Substitutions in a nanobody against a hemerythrin-like protein

The surface covered by the nanobody was mostly helical, with hydrophobic side chains set among histidines, amides and acidic residues, and the target's N-terminal stretch at one edge. The target was a hemerythrin-like domain-containing protein from a Rhodospirillaceae bacterium. Every structure and binding effect described here was computed, and none was measured.

Target sequence: MASKIGFVEWQDSFELGYQPLDDSRRFLVESLNDLSRALGDGDYSEGGRLSLRFINAARRHFAREEDILEVIEFPGREDHKAHHGKLITIAKNLEKLCQDHPDPEDVNRGFLELMNMLLDDVIQGDQDFRDYLPRD

Starting nanobody: QVQLQESGGGLVQPGGSLRLSCAASGSNLSDSSTGWYRQVPGKERELVATIFGLGITIFADSARGRFTISRGNAKNTVYLQMNNLKPEDTAVYYCWSFNRRLSYERTWGQGTQVTVSS

Predicted complex (target, then binder):
Amino acid sequence: MASKIGFVEWQDSFELGYQPLDDSRRFLVESLNDLSRALGDGDYSEGGRLSLRFINAARRHFAREEDILEVIEFPGREDHKAHHGKLITIAKNLEKLCQDHPDPEDVNRGFLELMNMLLDDVIQGDQDFRDYLPRD
Amino acid sequence: QVQLQESGGGLVQPGGSLRLSCAASGSNLSDSSTGWYRQVPGKERELVATIFGLGITIFADSARGRFTISRGNAKNTVYLQMNNLKPEDTAVYYCWSFNRRLSYERTWGQGTQVTVSS
């Protein structure tokens, strides 16, 4: 039975109540869980691939979210964009760490930073604009 | 602005326990991501544990199963309970907090020394 490194199950309390954003937010969290499993197995080739998949999905999601925040005139939209940029930078660093002669300690440290940053966004930061979103 | 004050560090024998406290002023920690980094001189800081809103927690592998993190009720304080301490846990432990409504950057305490030595 393999140990998990940084695993978070999606919870109803994470939901904004706006399906288009919630679907991709859930996908990002589940992608981190997949990445955690690969890294816990020492599969750094898979870890690199999953990191790139996460980056691409996160860019698409953040672009959609930021467009919505602009349309609804959310006052904190620039703060949100800045946080998204930092998250992408952390994810790119993790992808790099998985490539050439991966050091398990550096990889685990990088992954934990990524998870910390995404969970802060999902659990707390995104909730700031929930009441501005259209209802389904 | 937010100010953080750590306490609870000290000298302890291997296998012993310590509880670190991080008391905040200028913000409610229940609205923040709050956690602990540690640093051995000459090495990079490493994340030890984080507690988020809703009480969700994450831990570094080196801490999992030995450390717990919790938020005090109306004391606006986050605790790190460290059990079964090992010499490798010797470091300066820094509390940090992040609430992007207040700042784009983490706020840091000044650190508290933990020394595990026989």
């Amino acid at each position: 039975m393999a140990s998990k490194i940084g695993f978070v199950e999606w919870q109803d309390s994470f939901e904004l109540g706006y399906q288009p954003l919630d679907d991709s937010r859930r996908f990002l969290v589940e992608s981190l869980n997949d990445l955690s499993r690969a890294l816990g197995d020492g599969d750094y080739s898979e870890g690199g691939r999953l990191s790139l998949r996460f980056i691409n999905a996160a860019r698409r999601h953040f672009a959609r979210e930021e467009d919505i925040l602009e349309v609804i005139e959310f006052p904190g939209r620039e703060d949100h964009k800045a946080h998204h940029g930092k998250l992408i930078t952390i994810a790119k660093n993790l992808e790099k760490l998985c490539q050439d002669h991966p050091d398990p300690e550096d990889v685990n440290r990088g992954f934990l930073e990524l998870m910390n940053m995404l969970l802060d966004d999902v659990i707390q930061g995104d909730q700031d604009f929930r009441d501005y979103l259209p209802r389904d | 602005q937010v100010q953080l004050q750590e306490s609870g560090g000290g000298l302890v024998q291997p296998g012993g326990s310590l509880r670190l406290s991080c008391a905040a002023s200028g913000s409610n920690l229940s609205d923040s991501s709050t956690g602990w980094y540690r640093q051995v001189p000459g090495k990079e800081r490493e994340l030890v544990a984080t507690i988020f809103g809703l009480g969700i927690t994450i831990f570094a592998d080196s801490a999992r199963g030995r450390f717990t993190i919790s938020r005090g009720n109306a004391k606006n304080t986050v605790y790190l309970q460290m059990n079964n301490l090992k010499p490798e846990d010797t470091a300066v432990y820094y509390c940090w907090s992040f609430n992007r409504r207040l700042s784009y950057e983490r706020t840091w305490g000044q650190g508290t020394q933990v020394t595990v030595s026989s």

Residues were numbered sequentially along each chain, without an antibody numbering scheme. Each mutant was made from the incumbent, the best design so far, and compared with it.

Mutant 1 combined Phe52His, Gly53Pro and Ile56Val in CDR2, a set that seemed to hurt predicted binding. Phe52 had rested against target Asn116, Leu119, Asp120 and Ile123; histidine kept the hydrophobic partners and hydrogen-bonded to the polar ones. Pro53 exchanged glycine's backbone hydrogen bond to target Gln124 for contact with Ile123, while Val56 still met target Phe14 and Ile123. Nanobody Leu47 and Trp96 lost touch with target Asn116. No single substitution could be blamed, and the starting design stayed.

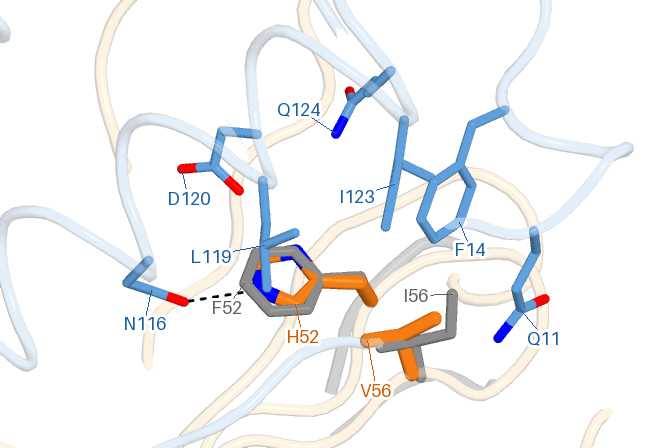
Phe52His and Ile56Val near target Phe14, Asn116, Leu119, Asp120 and Ile123, with old side chains gray, new ones orange and target residues blue. These views use one predicted model apiece and draw its polar contacts as dashes; only those that persist from model to model count as bonds in the text.

Mutant 2 carried Ile58Ser in CDR2, and the outcome was a large predicted loss of binding. Isoleucine had lain against target Leu112, Met115 and Asn116. With serine, the complex could not be modelled reliably. A small polar side chain probably left this largely hydrophobic patch uncovered.

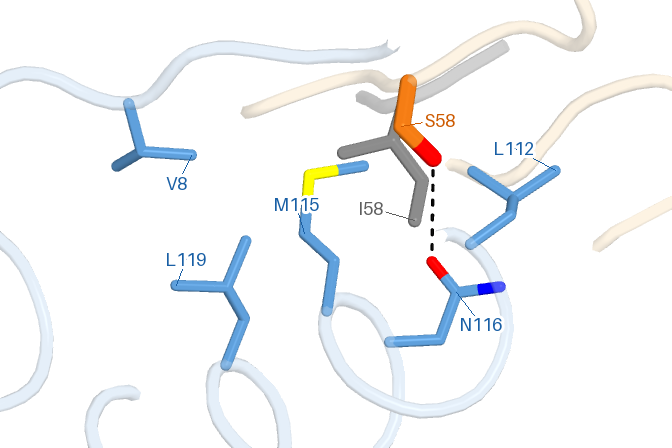
Ile58Ser beside target Leu112, Met115, Asn116 and Leu119.

In mutant 3, Ser33Tyr in CDR1 was predicted to weaken binding sharply. The serine had hydrogen-bonded to target Asp120, and the mutant gave no trustworthy binding arrangement. Tyrosine also has a hydroxyl, but at the far end of a ring that may have been too bulky here.

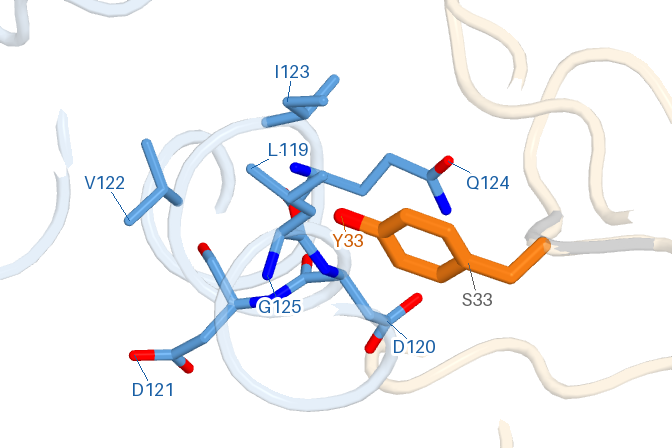
Ser33Tyr laid onto the earlier design's pose, near target Asp120, Asp121, Ile123 and Gln124.

Mutant 4, containing Phe52Arg in CDR2, was expected to bind much more loosely. No dependable model emerged to show what replaced the ring's contacts. Although target Asp120 offered an opposite charge, a flexible, charged side chain was presumably a poor cover for neighboring Leu119 and Ile123.

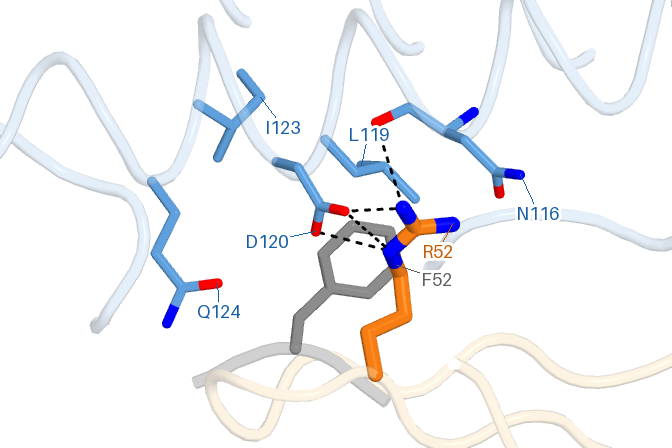
Phe52Arg among target Asn116, Leu119, Asp120 and Ile123.

With Gly53Leu in CDR2, mutant 5 showed poorer predicted recognition of the target than the incumbent. Glycine's backbone hydrogen bond to target Gln124 gave way to simple contact with the same residue. Leucine may have suited the local loop shape less well, but the contacts did not establish a cause.

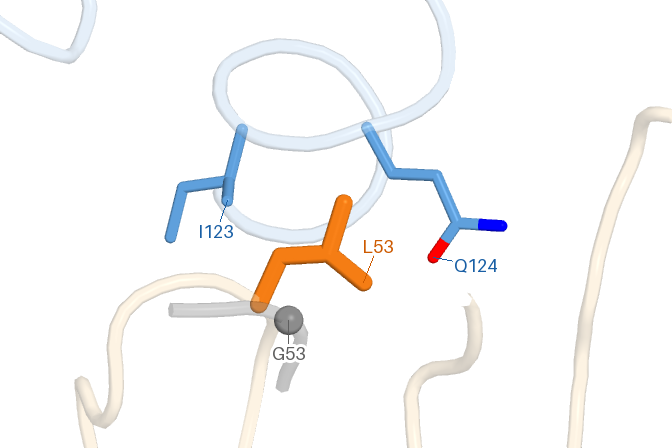
Gly53Leu next to target Ile123 and Gln124.

Phe59Ile, the CDR2 substitution in mutant 6, seemed to hurt computed binding. Phenylalanine had only grazed target Leu112, and isoleucine made similarly faint contact with target Ile5. Such marginal contacts did not explain the loss.

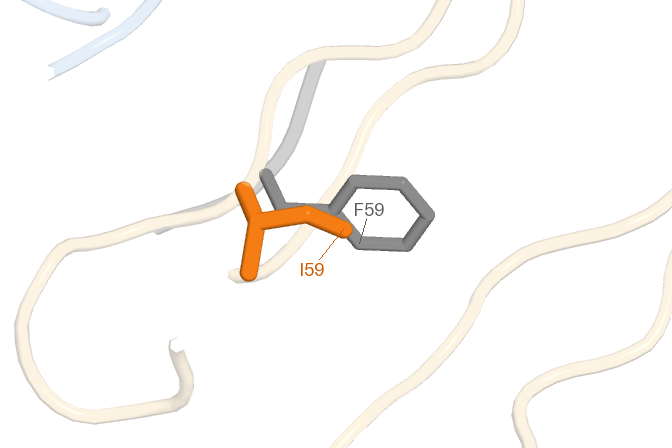
Phe59Ile, with no target residue near enough to be drawn.

Mutant 7 brought together Gly53Pro, Ile56Val and Ile58Leu in CDR2, and the outcome was a predicted gain in binding. Pro53 again traded the bond to target Gln124 for contact with Ile123. Val56 retained target Phe14 and Ile123, and Leu58 retained Leu112, Met115 and Asn116, so both patches kept a hydrophobic cover. In CDR3, the backbones of Phe98 and Arg100 gained hydrogen bonds to target Gln124, although Arg100 lost its bond to target His83 and Arg106 its salt bridge to target Glu113.

Mutant 1 had shown the same new backbone bonds, so they did not guarantee a gain. The two mutants differed only at positions 52 and 58, which pointed to keeping Phe52, introducing Leu58, or both. All three substitutions were carried forward in the new incumbent.

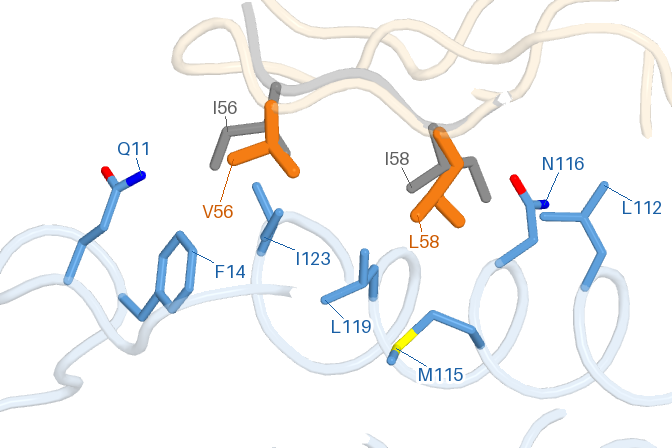
Ile58Leu and Ile56Val against target Phe14, Leu112, Met115, Asn116 and Ile123.

In mutant 8, Asp31Tyr in CDR1, Thr50Val in CDR2 and Arg106Glu in CDR3 were together predicted to weaken binding greatly. The mutant could not be placed on the target with confidence. Asp31 had only brushed target Gln124, but Thr50 had made a hydrogen bond to target Asn116 that a valine side chain cannot supply. Arg106 had lain loosely near target Glu113 and Asp120, where glutamate could be repelled. These effects could not be separated.

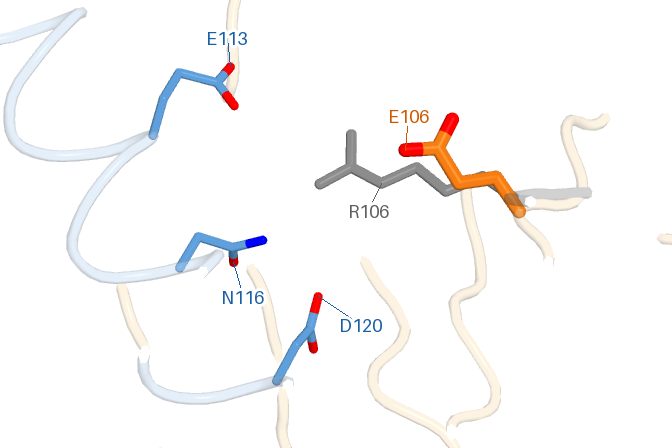
Arg106Glu laid onto the earlier design's pose, near target Glu113, Asn116 and Asp120.

Mutant 9, containing Ser33Asn in CDR1, was modelled as binding more loosely. In the incumbent, serine hydrogen-bonded to target Asp120 and Gln124, and asparagine did likewise. Nanobody Arg100 gained bonds to target His83 and Asp120, but Phe98 lost contact with Gln124, and framework Arg64 approached the like charge of target Lys4. Even a modestly larger side chain may have shifted the fit.

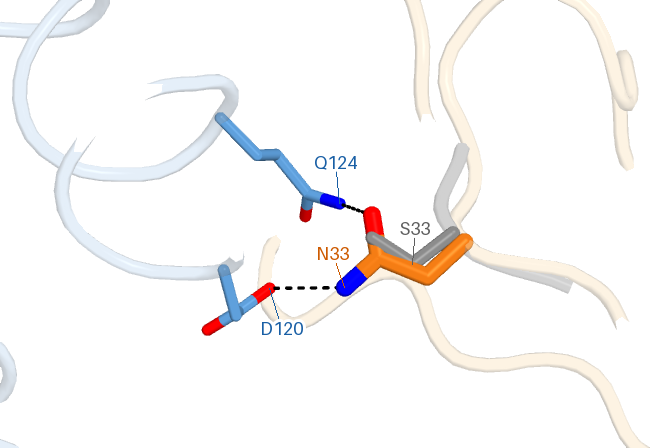
Ser33Asn facing target Asp120 and Gln124.

In mutant 10, with Phe52Tyr in CDR2, predicted recognition fell below the incumbent's. Tyrosine kept all of phenylalanine's partners and added hydrogen bonds to target Asn116, including its backbone. Nanobody Arg106 recovered its salt bridge to target Glu113, but Tyr37 lost its packing against that residue and Phe98 against Gln124. The new bonds may not have repaid the cost of accommodating a hydroxyl.

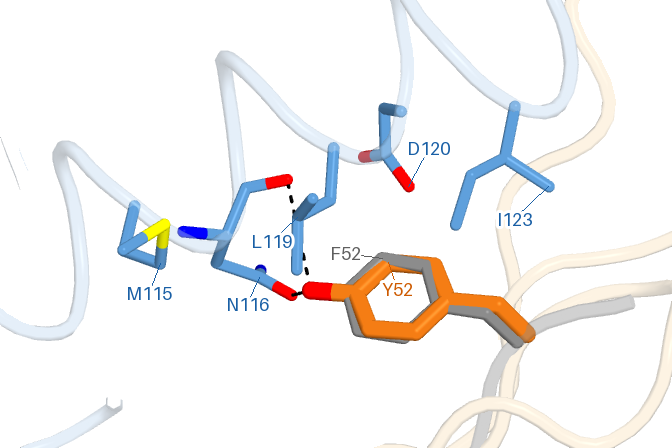
Phe52Tyr among target Met115, Asn116, Leu119, Asp120 and Ile123.

Arg100Met, the CDR3 substitution in mutant 11, seemed to help predicted binding greatly. Arginine had formed a salt bridge with target Asp121 and hydrogen bonds to His80 and the backbone of Asp79. Methionine gave these up and nestled against target Asp79, His80, His83 and Gly125, preserving the backbone bond to Gln124. Nanobody Pro53, Asp61 and Tyr104 also gained contact with target Gln124, Lys4 and Ala82, respectively. A flexible, uncharged side chain plausibly fitted between the histidines without the cost of stripping water from a charge. This mutant became the incumbent.

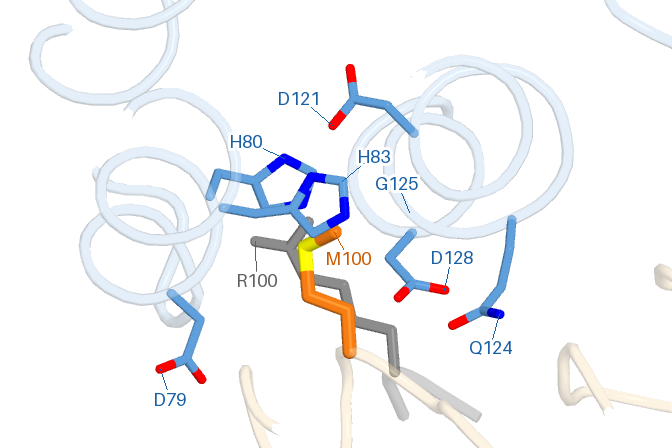
Arg100Met near target Asp79, His80, His83, Asp121 and Gly125.

Mutant 12 placed Phe52Tyr on this new background, and the outcome was a predicted loss of binding. Tyrosine hydrogen-bonded to target Asn116 and still covered Leu119, Asp120 and Ile123, but neither it nor nanobody Thr50 remained packed against Asn116. The hydroxyl had now been disfavored on two backgrounds.

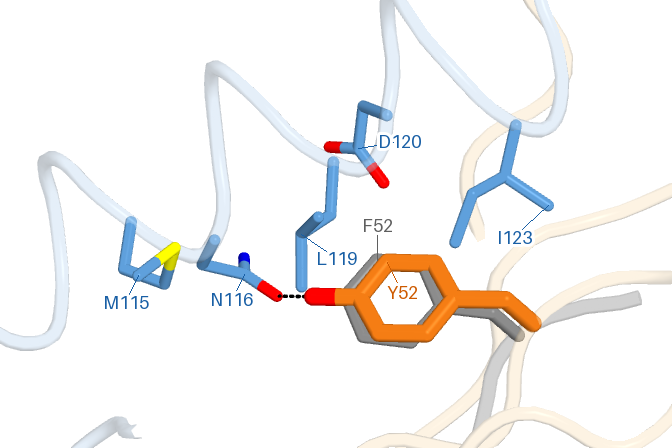
Phe52Tyr beside target Asn116, Leu119, Asp120 and Ile123.

In mutant 13, Leu54Tyr in CDR2 with Phe98Pro and Tyr104Asn in CDR3 was predicted to weaken binding severely, and no reliable complex was obtained. Leu54 had scarcely reached target Ser13. Phe98, however, had covered target His83, Asp120 and Gln124, and Tyr104 had covered Asp79, Ala82 and Lys86, each also making a backbone hydrogen bond. Removing both rings, and introducing a proline with no backbone NH, could have undone CDR3's fit, though no substitution was tested alone.

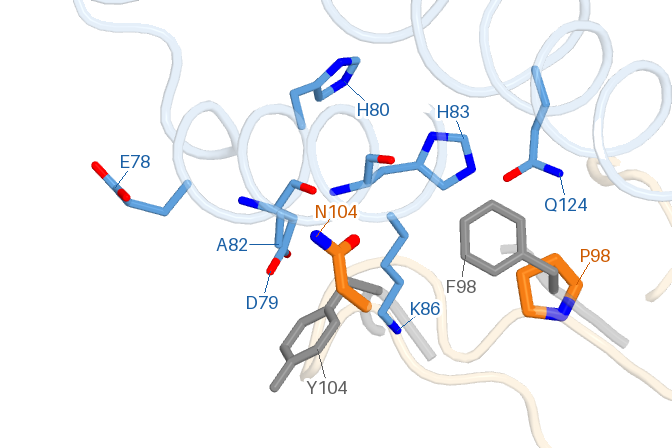
Tyr104Asn and Phe98Pro laid onto the earlier design's pose, near target Asp79, Ala82, His83, Lys86 and Gln124.

Mutant 14, containing Ser33Gly in CDR1 with Thr50Val and Phe52Leu in CDR2, was expected to bind far more loosely. Its position on the target was too uncertain to read contacts from. The substitutions removed serine's hydroxyl from target Asp120 and Gln124, threonine's from Asn116, and the ring that lay over the same helix. Any of these losses could have contributed.

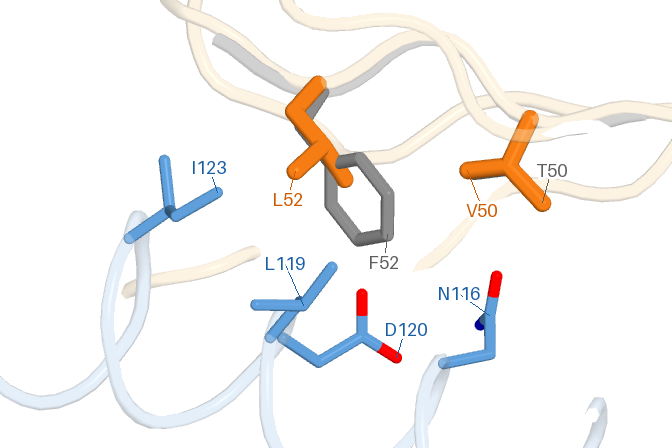
Phe52Leu and Thr50Val laid onto the earlier design's pose, near target Asn116, Leu119, Asp120 and Ile123.

With Phe52Leu alone, mutant 15 showed much poorer predicted recognition than the incumbent. Leucine kept target Leu119 and reached Gln124, but lost Asn116, Asp120 and Ile123. Nanobody Leu54 picked up Ile123, while Phe98 lost its packing against Gln124. Hydrophobicity alone appeared insufficient at position 52, where a broad, flat ring probably mattered.

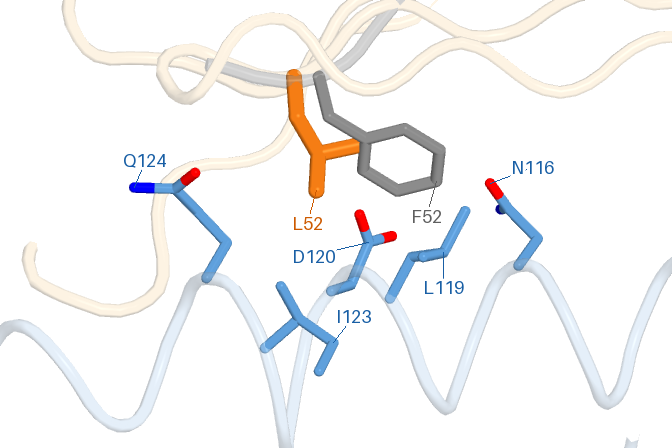
Phe52Leu among target Asn116, Leu119, Asp120, Ile123 and Gln124.

Mutant 16 combined Ser33His in CDR1, Phe52His in CDR2 and Arg101Leu in CDR3, which seemed to hurt predicted binding badly. His33 hydrogen-bonded to target Asn116 and Asp120 but no longer to Gln124. His52 retained only Leu119 of phenylalanine's partners. Leu101 still touched target Asp128 but could not maintain arginine's salt bridge. Nanobody Pro53 also lost target Ile123, suggesting a looser fit of CDR2, although the blame could not be apportioned.

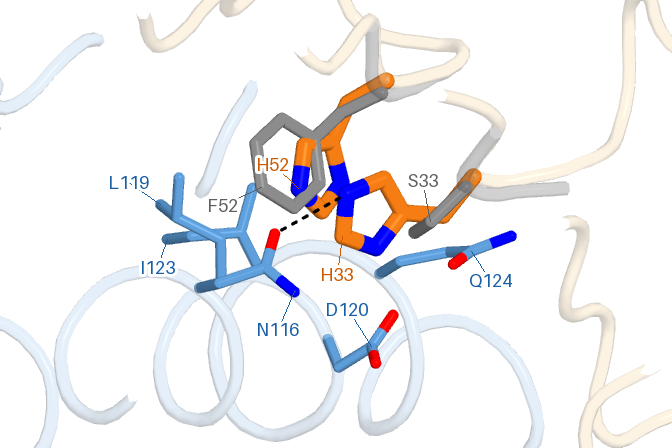
Phe52His and Ser33His near target Asn116, Leu119, Asp120, Ile123 and Gln124.

The best design overall was mutant 11, carrying Gly53Pro, Ile56Val, Ile58Leu and Arg100Met. Its interface was modelled with confidence, and its predicted binding was far better than that of the start.

Final nanobody: QVQLQESGGGLVQPGGSLRLSCAASGSNLSDSSTGWYRQVPGKERELVATIFPLGVTLFADSARGRFTISRGNAKNTVYLQMNNLKPEDTAVYYCWSFNMRLSYERTWGQGTQVTVSS

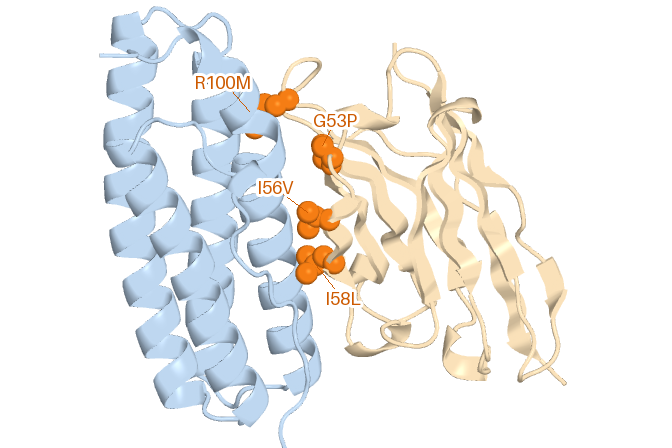
The whole final complex, with the target pale blue, the nanobody pale orange and side chains that differ from the start as orange spheres.

For this target, the predictions favored a close hydrophobic fit along the helix running from Leu112 to Gln124. Nanobody position 52 did best with phenylalanine over target Asn116, Leu119, Asp120 and Ile123. Position 58 needed a hydrophobic side chain such as leucine or isoleucine against target Leu112 and Met115, and Pro53 and Val56 were favored as a set with Leu58. Position 33 preferred a small serine bonding to target Asp120 and Gln124. The clearest single gain came from methionine at position 100, beside target His80 and His83.

The best model also retained nanobody Thr50's bond to target Asn116, the rings of Phe98 and Tyr104, and salt bridges from Arg101 to target Asp128 and Arg106 to target Glu113, though none was tested alone. The predictions argued against larger residues at nanobody position 33, serine at 58, leucine at 53, isoleucine at 59 and every replacement tried for Phe52. They also warned against choosing a side chain merely because it adds a hydrogen bond or salt bridge.